An arginine that hydrogen-bonds to the backbone of a nanobody's CDR2 loop is the landmark of this site. It belongs to the target, a DUF3572 family protein from Rhodobacterales, and stands beside a largely nonpolar helical surface. All structures and binding outcomes here are computed, with no experiment behind them.

Target sequence: MKKEIAQEKAIAALVWLSSDDALTGQFLGASGLSVEDMRAAIAKGDHGFLSAVVEFISQDDAWVVEAAGAIGLTPDEFVTLRQVMLGRSATHWT

Starting nanobody: EVQLVESGGGLVQPGGSLRLSCAASGFISSNAIIAWFRQAPGKEREGVSGIALLIGLTYYADSVKGRFTISSDNAKNTVYLQMNSLRPEDTAVYYCARLRPGSWLNIPRAEVAYWGKGTLVTVSS

Backbone model:
Amino acid sequence: MKKEIAQEKAIAALVWLSSDDALTGQFLGASGLSVEDMRAAIAKGDHGFLSAVVEFISQDDAWVVEAAGAIGLTPDEFVTLRQVMLGRSATHWT
Amino acid sequence: EVQLVESGGGLVQPGGSLRLSCAASGFISSNAIIAWFRQAPGKEREGVSGIALLIGLTYYADSVKGRFTISSDNAKNTVYLQMNSLRPEDTAVYYCARLRPGSWLNIPRAEVAYWGKGTLVTVSS
Repeated sequence: MKKEIAQEKAIAALVWLSSDDALTGQFLGASGLSVEDMRAAIAKGDHGFLSAVVEFISQDDAWVVEAAGAIGLTPDEFVTLRQVMLGRSATHWT
Repeated sequence: EVQLVESGGGLVQPGGSLRLSCAASGFISSNAIIAWFRQAPGKEREGVSGIALLIGLTYYADSVKGRFTISSDNAKNTVYLQMNSLRPEDTAVYYCARLRPGSWLNIPRAEVAYWGKGTLVTVSS
């Protein structure tokens, strides 16, 4: 998966998460981010928090299945997305 | 139940501009996803733009990027589509819609919770 595609998919995963009040609240609580923080980062083109979004979703298999379906990936492709979002060093783990 | 009402359509010359409005008759939650679709005569309805209201993220189909701008005014429960540099191929009935959760990436085939009535845009000399 190319990095440009992974970023596009991670953005879509954020939109999926943001459309659910319960998941949004859980993500904000777990990450320490506010809605304002995310809006500001998006406005600046700072997508650094997208890896946190993908990691948050990855902690629950049901969330992975739903998010992957919403963004046009299989669950296995979502695992690949997670690995790419971890950055260049992601090639060294399972 | 929430109703969506489009306005702002009309006849415009190529290169001209129009601003469409999509007003909600009731409350729209801050996490709503609002999108604009269009349907030209004899063609399938296609998604052209969308906005995730909570985070302010916007989407544009390739055919309209750089020419169309989606925005919202939460105080008025209204979403706008500013259409610039209009072309004859932009001629269509334009609909606003609220998407079901999780429908962002596939806006052309997104699951829609509510449709508006549509507003006609004609681009002709």

Numbering runs sequentially along each chain and follows no antibody scheme. In the starting model, the backbone of binder L53 and L54 bonds to that arginine, R39. The CDR2 side chains lie alongside: L54 against target S18 and V35, I55 against L14 and I42, and L57 against I11. In CDR1, I33 rests on target V15, while N31 hydrogen-bonds to D21 and the backbone of S19. In CDR3, the G102 backbone bonds to target S19, W104 covers A12 and V15, and L105 meets K9 and A12. Each variant is built on the working design, the best one so far.

## L53→I/L54→V/L105→R in CDR2 and CDR3

According to the prediction, the L53→I/L54→V/L105→R variant binds worse than the starting design. It has no reliable pose, so its contacts are unknown. Beta branching might disturb the backbone that holds target R39, and the new arginine might be repelled by target K9, but the effects cannot be separated.

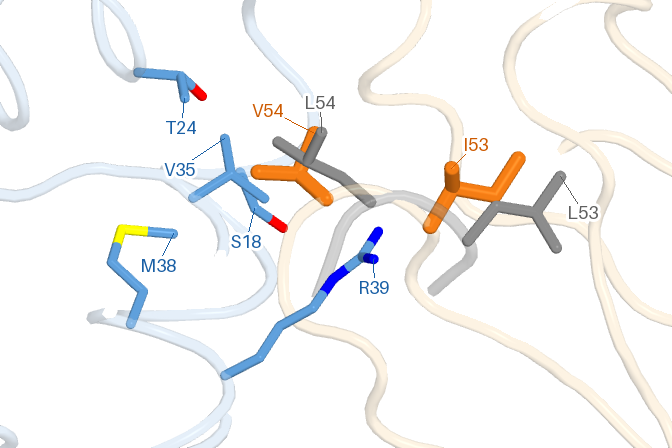
Binder L53→I and L54→V near target S18, V35 and R39, with old side chains gray, new ones orange and target residues blue. Dashes in these pictures mark polar contacts in a single prediction; the text counts only contacts that most of the models share.

## L54→Y/P101→Q/G102→P in CDR2 and CDR3

With L54→Y/P101→Q/G102→P, the binder is expected to bind less tightly. The model cannot place it with confidence. Tyrosine adds bulk where leucine meets target S18 and V35, and moving the proline along CDR3 constrains the backbone that bonds to target S19. Any of the three mutations could be responsible.

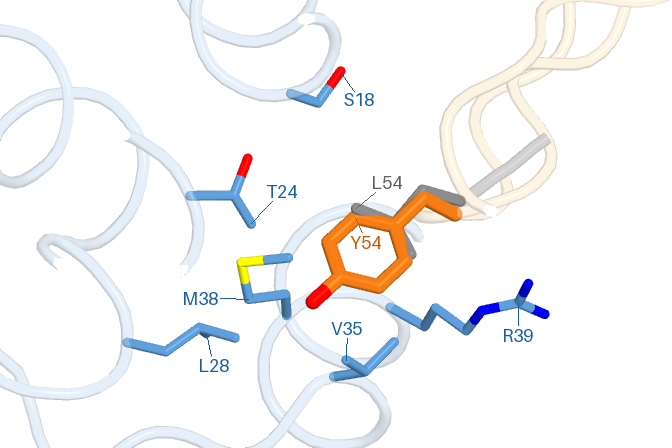
Binder L54→Y among target S18, T24, L28, V35 and R39.

## N31→L/G56→D/G102→L across the loops

After N31→L/G56→D/G102→L, the predicted affinity is lower. No dependable pose emerges. Leucine cannot reproduce the side-chain hydrogen bonds of binder N31, and two flexible glycines disappear, one grazing target R39 and one bonded to S19. The combination does not reveal which loss matters.

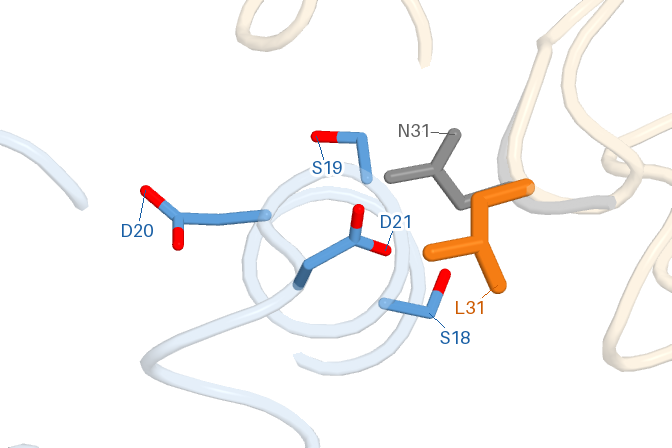
Binder N31→L near target S19 and D21, with the variant laid onto the earlier pose.

## G102→L alone

The G102→L variant is predicted to bind worse than the working design, which is still the starting sequence. This mutation alone is enough to leave the pose uncertain. Glycine brings the loop backbone up to target S19, and there is probably too little room for leucine.

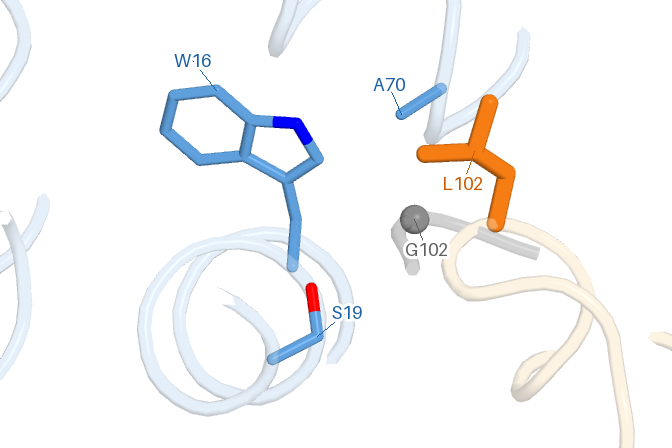
Binder G102→L beside target W16, S19 and A70.

## L54→N in CDR2

With L54→N, binding is expected to weaken. The complex is too uncertain for its contacts to be read. Asparagine is close to leucine in shape but polar, so it likely makes a poor partner for target V35.

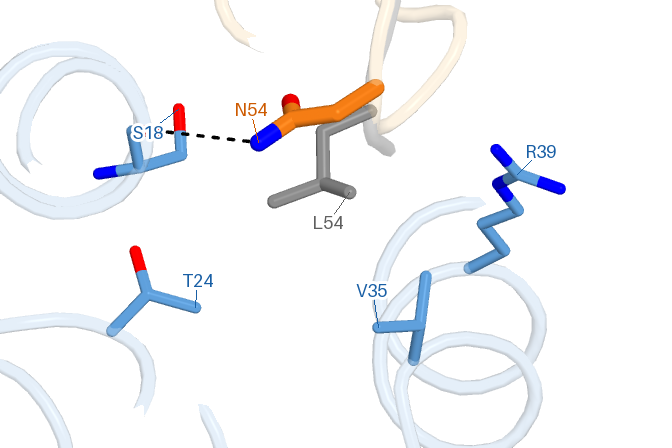
Binder L54→N with target S18, T24, V35 and R39.

## G102→S in CDR3

After G102→S, the modelled affinity is far higher. Glycine's backbone bond to target S19 gives way to serine packing against target A70, and binder P101 now settles on target W16. A small side chain seems to seat the loop where leucine cannot. This variant becomes the working design.

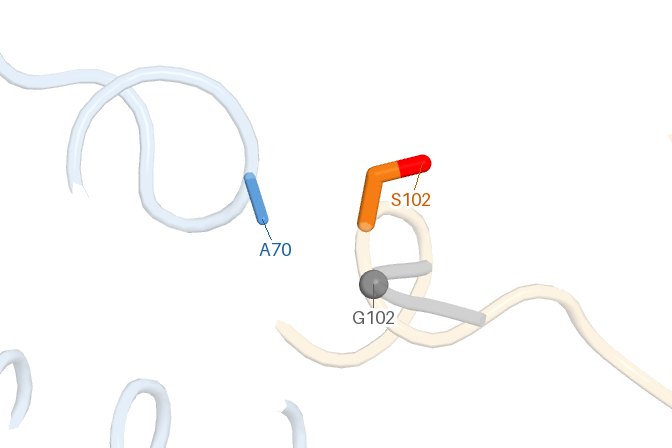
Binder G102→S beside target A70, with the old binder laid onto the new pose.

## L57→F in CDR2

The prediction has the L57→F variant binding worse than the working design. Phenylalanine keeps the contact with target I11 and reaches I42, while binder N31 gains a bond to the target's S18 backbone. These gains do not explain the loss, though the ring may be awkwardly large here.

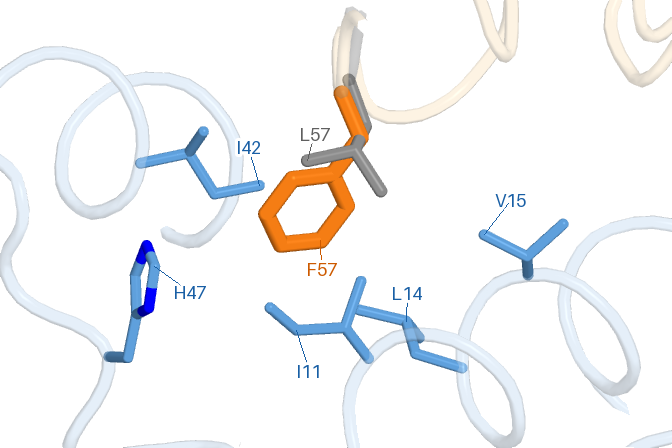
Binder L57→F among target I11, L14, V15, I42 and H47.

## L54→N with serine at 102

With L54→N, this time on the S102 background, the binder is expected to bind much less tightly. Asparagine keeps the backbone bond to target R39, still touches S18 and adds a bond to its backbone, but lets go of V35. The new hydrogen bond apparently cannot repay the lost nonpolar packing and the cost of taking an amide out of water.

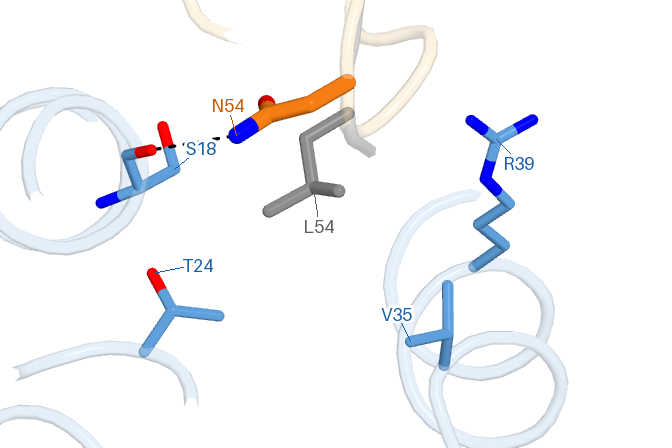
Binder L54→N near target S18, V35 and R39.

## P101→Q in CDR3

After P101→Q, the computed affinity is far lower. Glutamine still touches target S19 but leaves W16. Binder S102 also loses target A70, and binder N31 trades its bond to D21 for one to the S18 backbone. Proline probably does two jobs, lying against the tryptophan and holding CDR3 in shape.

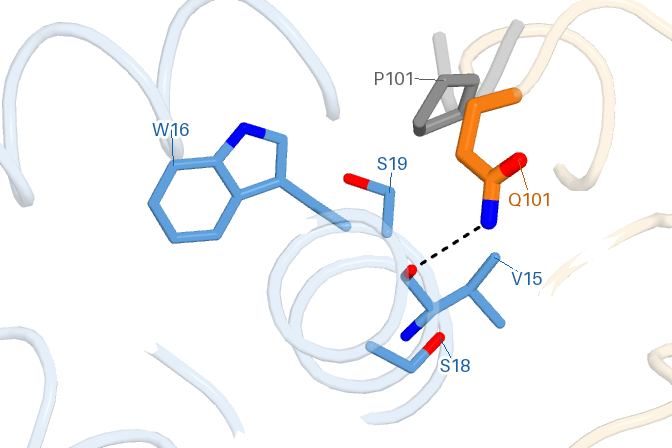
Binder P101→Q beside target V15, W16, S18 and S19.

## S102→N in CDR3

According to the prediction, the S102→N variant binds worse than the working design. Asparagine still meets target A70, but binder P101 comes off target W16. Together with the leucine result, this suggests room for serine and little more.

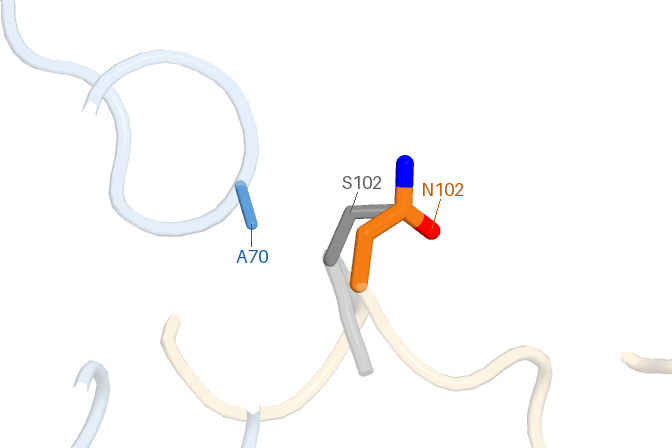
Binder S102→N next to target A70.

## L57→V in CDR2

With L57→V, the binder is expected to bind much more tightly. Leucine reaches only target I11, whereas valine meets I11, V15 and I42. Binder A52 also arrives on target V15, and binder I55 shifts from I42 to M38. The shorter side chain may let the whole loop sit closer, which would also fit the phenylalanine result. V57 is carried forward.

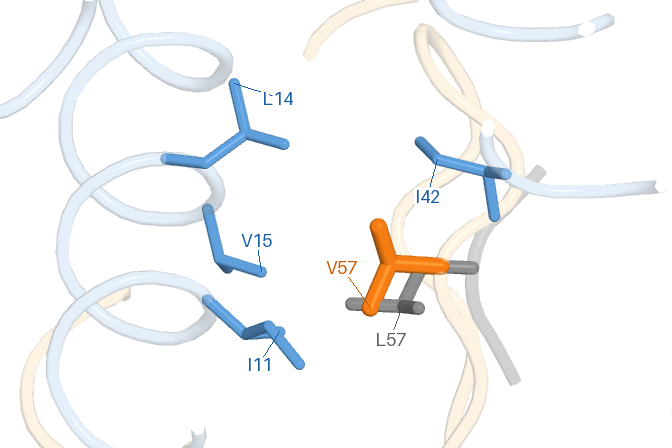
Binder L57→V among target I11, L14, V15 and I42.

## I55→V/L99→I/E111→Q in CDR2 and CDR3

After I55→V/L99→I/E111→Q, the predicted affinity is higher. Valine touches target L14 and M38 just as isoleucine does, and binder positions 99 and 111 have no persistent target contact before or after. The contacts offer no explanation, and no single mutation can take the credit. All three enter the working design.

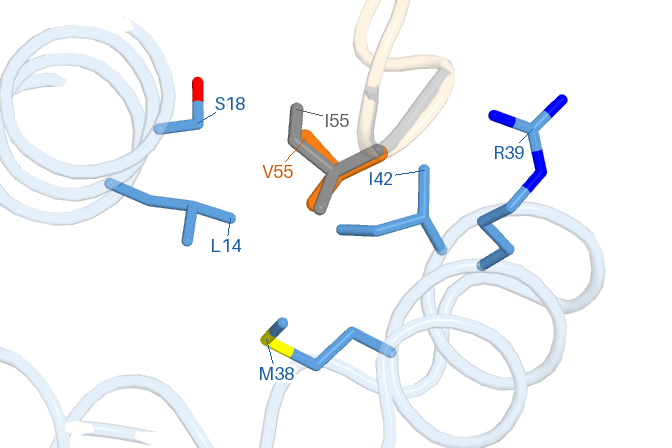
Binder I55→V with target L14, S18, M38, R39 and I42.

## V55→I/V57→A/S103→L in CDR2 and CDR3

The V55→I/V57→A/S103→L variant is predicted to bind worse than the working design. Isoleucine adds target V15 and S18 to its contacts, but alanine only brushes V15 and I42, where valine sits firmly. Binder position 103 has no lasting contact either way. Alanine may simply be too small, although this variant does not isolate it.

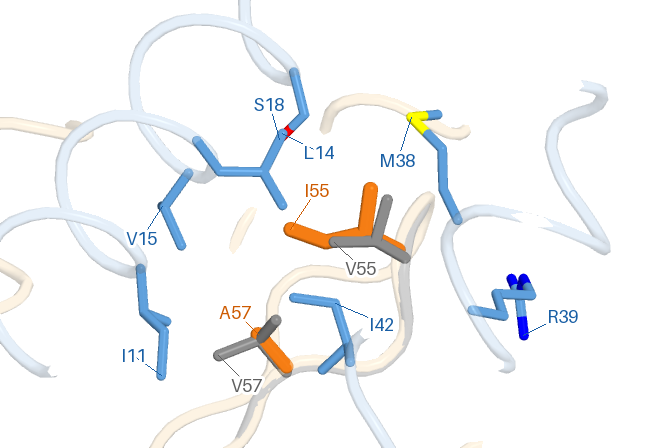
Binder V55→I and V57→A near target I11, L14, V15, M38 and I42.

## P101→R in CDR3

With P101→R, binding is expected to be far weaker. Arginine keeps contact with target W16 and S19, bonds to the W16 backbone and forms a salt bridge with D20. Elsewhere, binder V55 gains target S18 and binder L105 loses E8. The contacts hardly account for so large a drop; as with glutamine, I suspect the loss of proline's rigidity.

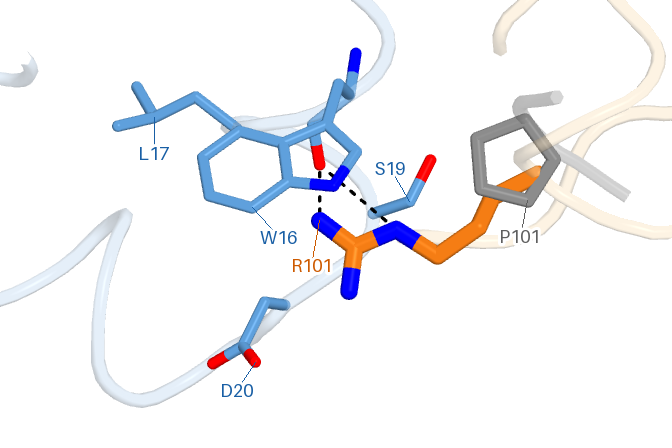
Binder P101→R beside target W16, L17, S19 and D20.

## N31→R in CDR1

After N31→R, the modelled affinity is lower. Arginine lies against target S19 and D21 and forms a salt bridge with the latter, replacing asparagine's hydrogen bonds. A charge pair near solvent may return too little to pay for ordering such a long side chain.

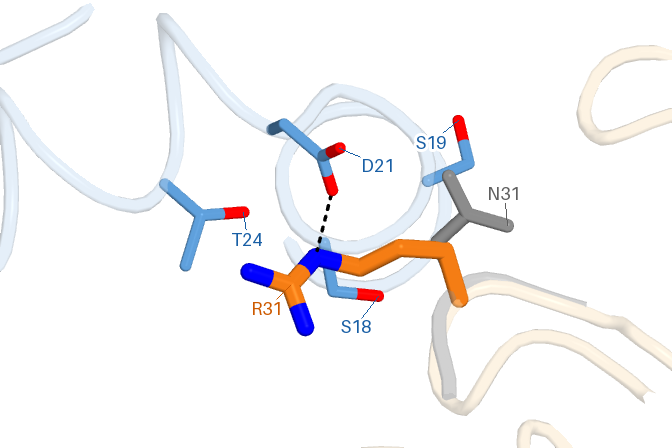
Binder N31→R with target S18, S19, D21 and T24.

## L54→Q in CDR2

The prediction has the L54→Q variant binding worse than the working design. Like asparagine, glutamine bonds to the target's S18 backbone and keeps the link to R39, but loses V35. New contacts from binder N31 to target D21 and binder V55 to target S18 do not compensate. Again, leucine's nonpolar packing appears to matter.

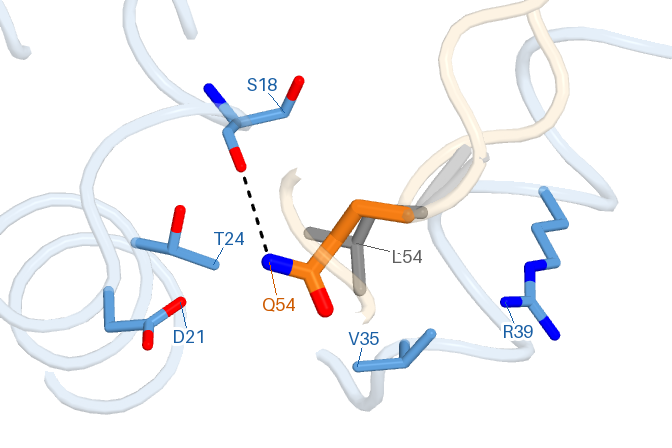
Binder L54→Q near target S18, D21, V35 and R39.

## I33→R in CDR1

With I33→R, the binder is expected to bind far less tightly. The model finds no trustworthy pose. Isoleucine sits on target V15, which binder A52, V57 and W104 also surround, so arginine would probably force a bulky charge into a nonpolar cluster.

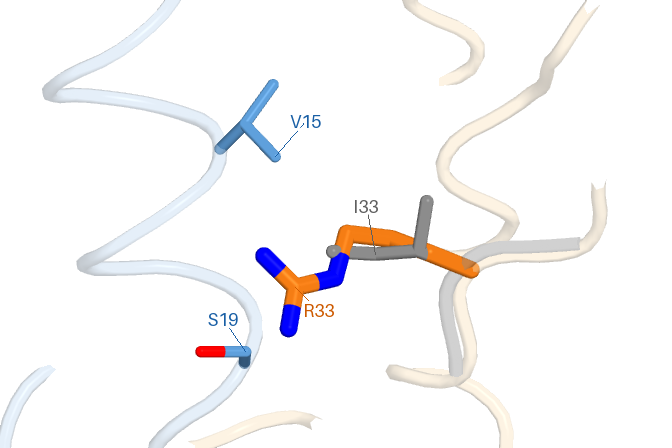
Binder I33→R near target V15 and S19, with the variant laid onto the earlier pose.

## N31→S in CDR1

After N31→S, the predicted affinity is about the same. Serine stays against target S19 without asparagine's hydrogen bonds to its backbone and to D21. Those bonds seem to add little, which points to arginine's bulk or charge as its likelier drawback here. The working design keeps N31.

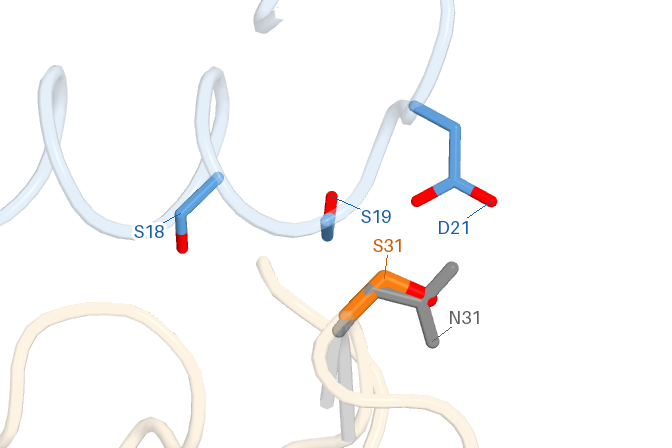
Binder N31→S beside target S18, S19 and D21.

## V55→E in CDR2

According to the prediction, the V55→E variant binds far worse than the working design. It cannot be placed reliably on the target. Valine lies against target L14 and M38, where a carboxylate would presumably shed its water and get little in return.

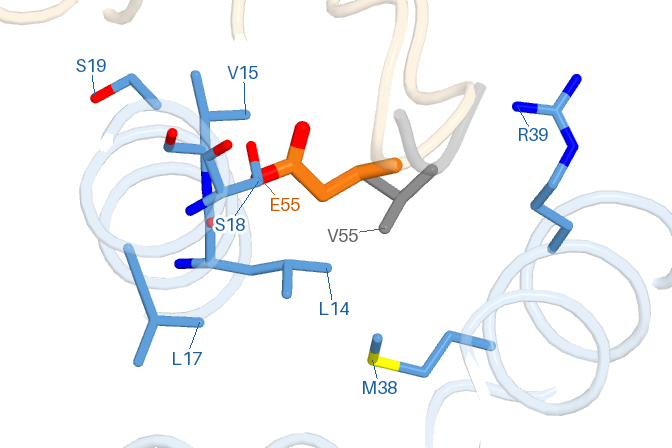
Binder V55→E near target L14, V15, S18, M38 and R39, with the variant laid onto the earlier pose.

## The resulting design

The best design overall carries I55→V/L57→V/L99→I/G102→S/E111→Q. It is predicted to bind far better than the start, and its interface is modelled with confidence.

Final sequence: EVQLVESGGGLVQPGGSLRLSCAASGFISSNAIIAWFRQAPGKEREGVSGIALLVGVTYYADSVKGRFTISSDNAKNTVYLQMNSLRPEDTAVYYCARIRPSSWLNIPRAQVAYWGKGTLVTVSS

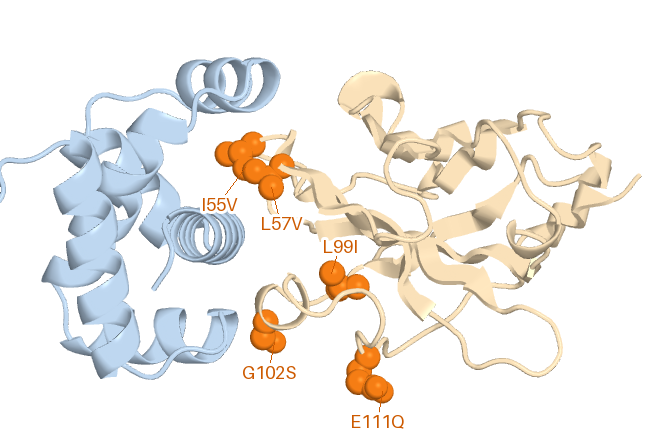
The whole final complex, with the target pale blue, the binder pale orange and the side chains that differ from the start as orange spheres.

## What this target wants

The predictions favor closely fitted nonpolar side chains over target L14, V15, V35, M38 and I42. On the binder, that means isoleucine at 33, leucine at 54, a compact aliphatic residue at 55 and valine at 57, with the CDR2 backbone bonded to target R39. In CDR3, they favor proline at 101 against target W16 and serine at 102 against target A70. Binder W104 and L105 extend the interface around target A12, though neither is tested alone. Binder position 31 accepts either asparagine or serine.

The models argue against charge at binder positions 33 and 55, amides at 54, an aromatic ring at 57, arginine at 31, long flexible replacements for P101, and side chains larger than serine at 102. Added hydrogen bonds and salt bridges repeatedly fail to raise the predicted affinity, and the large predicted gains come from small side chains that let neighboring residues pack as well.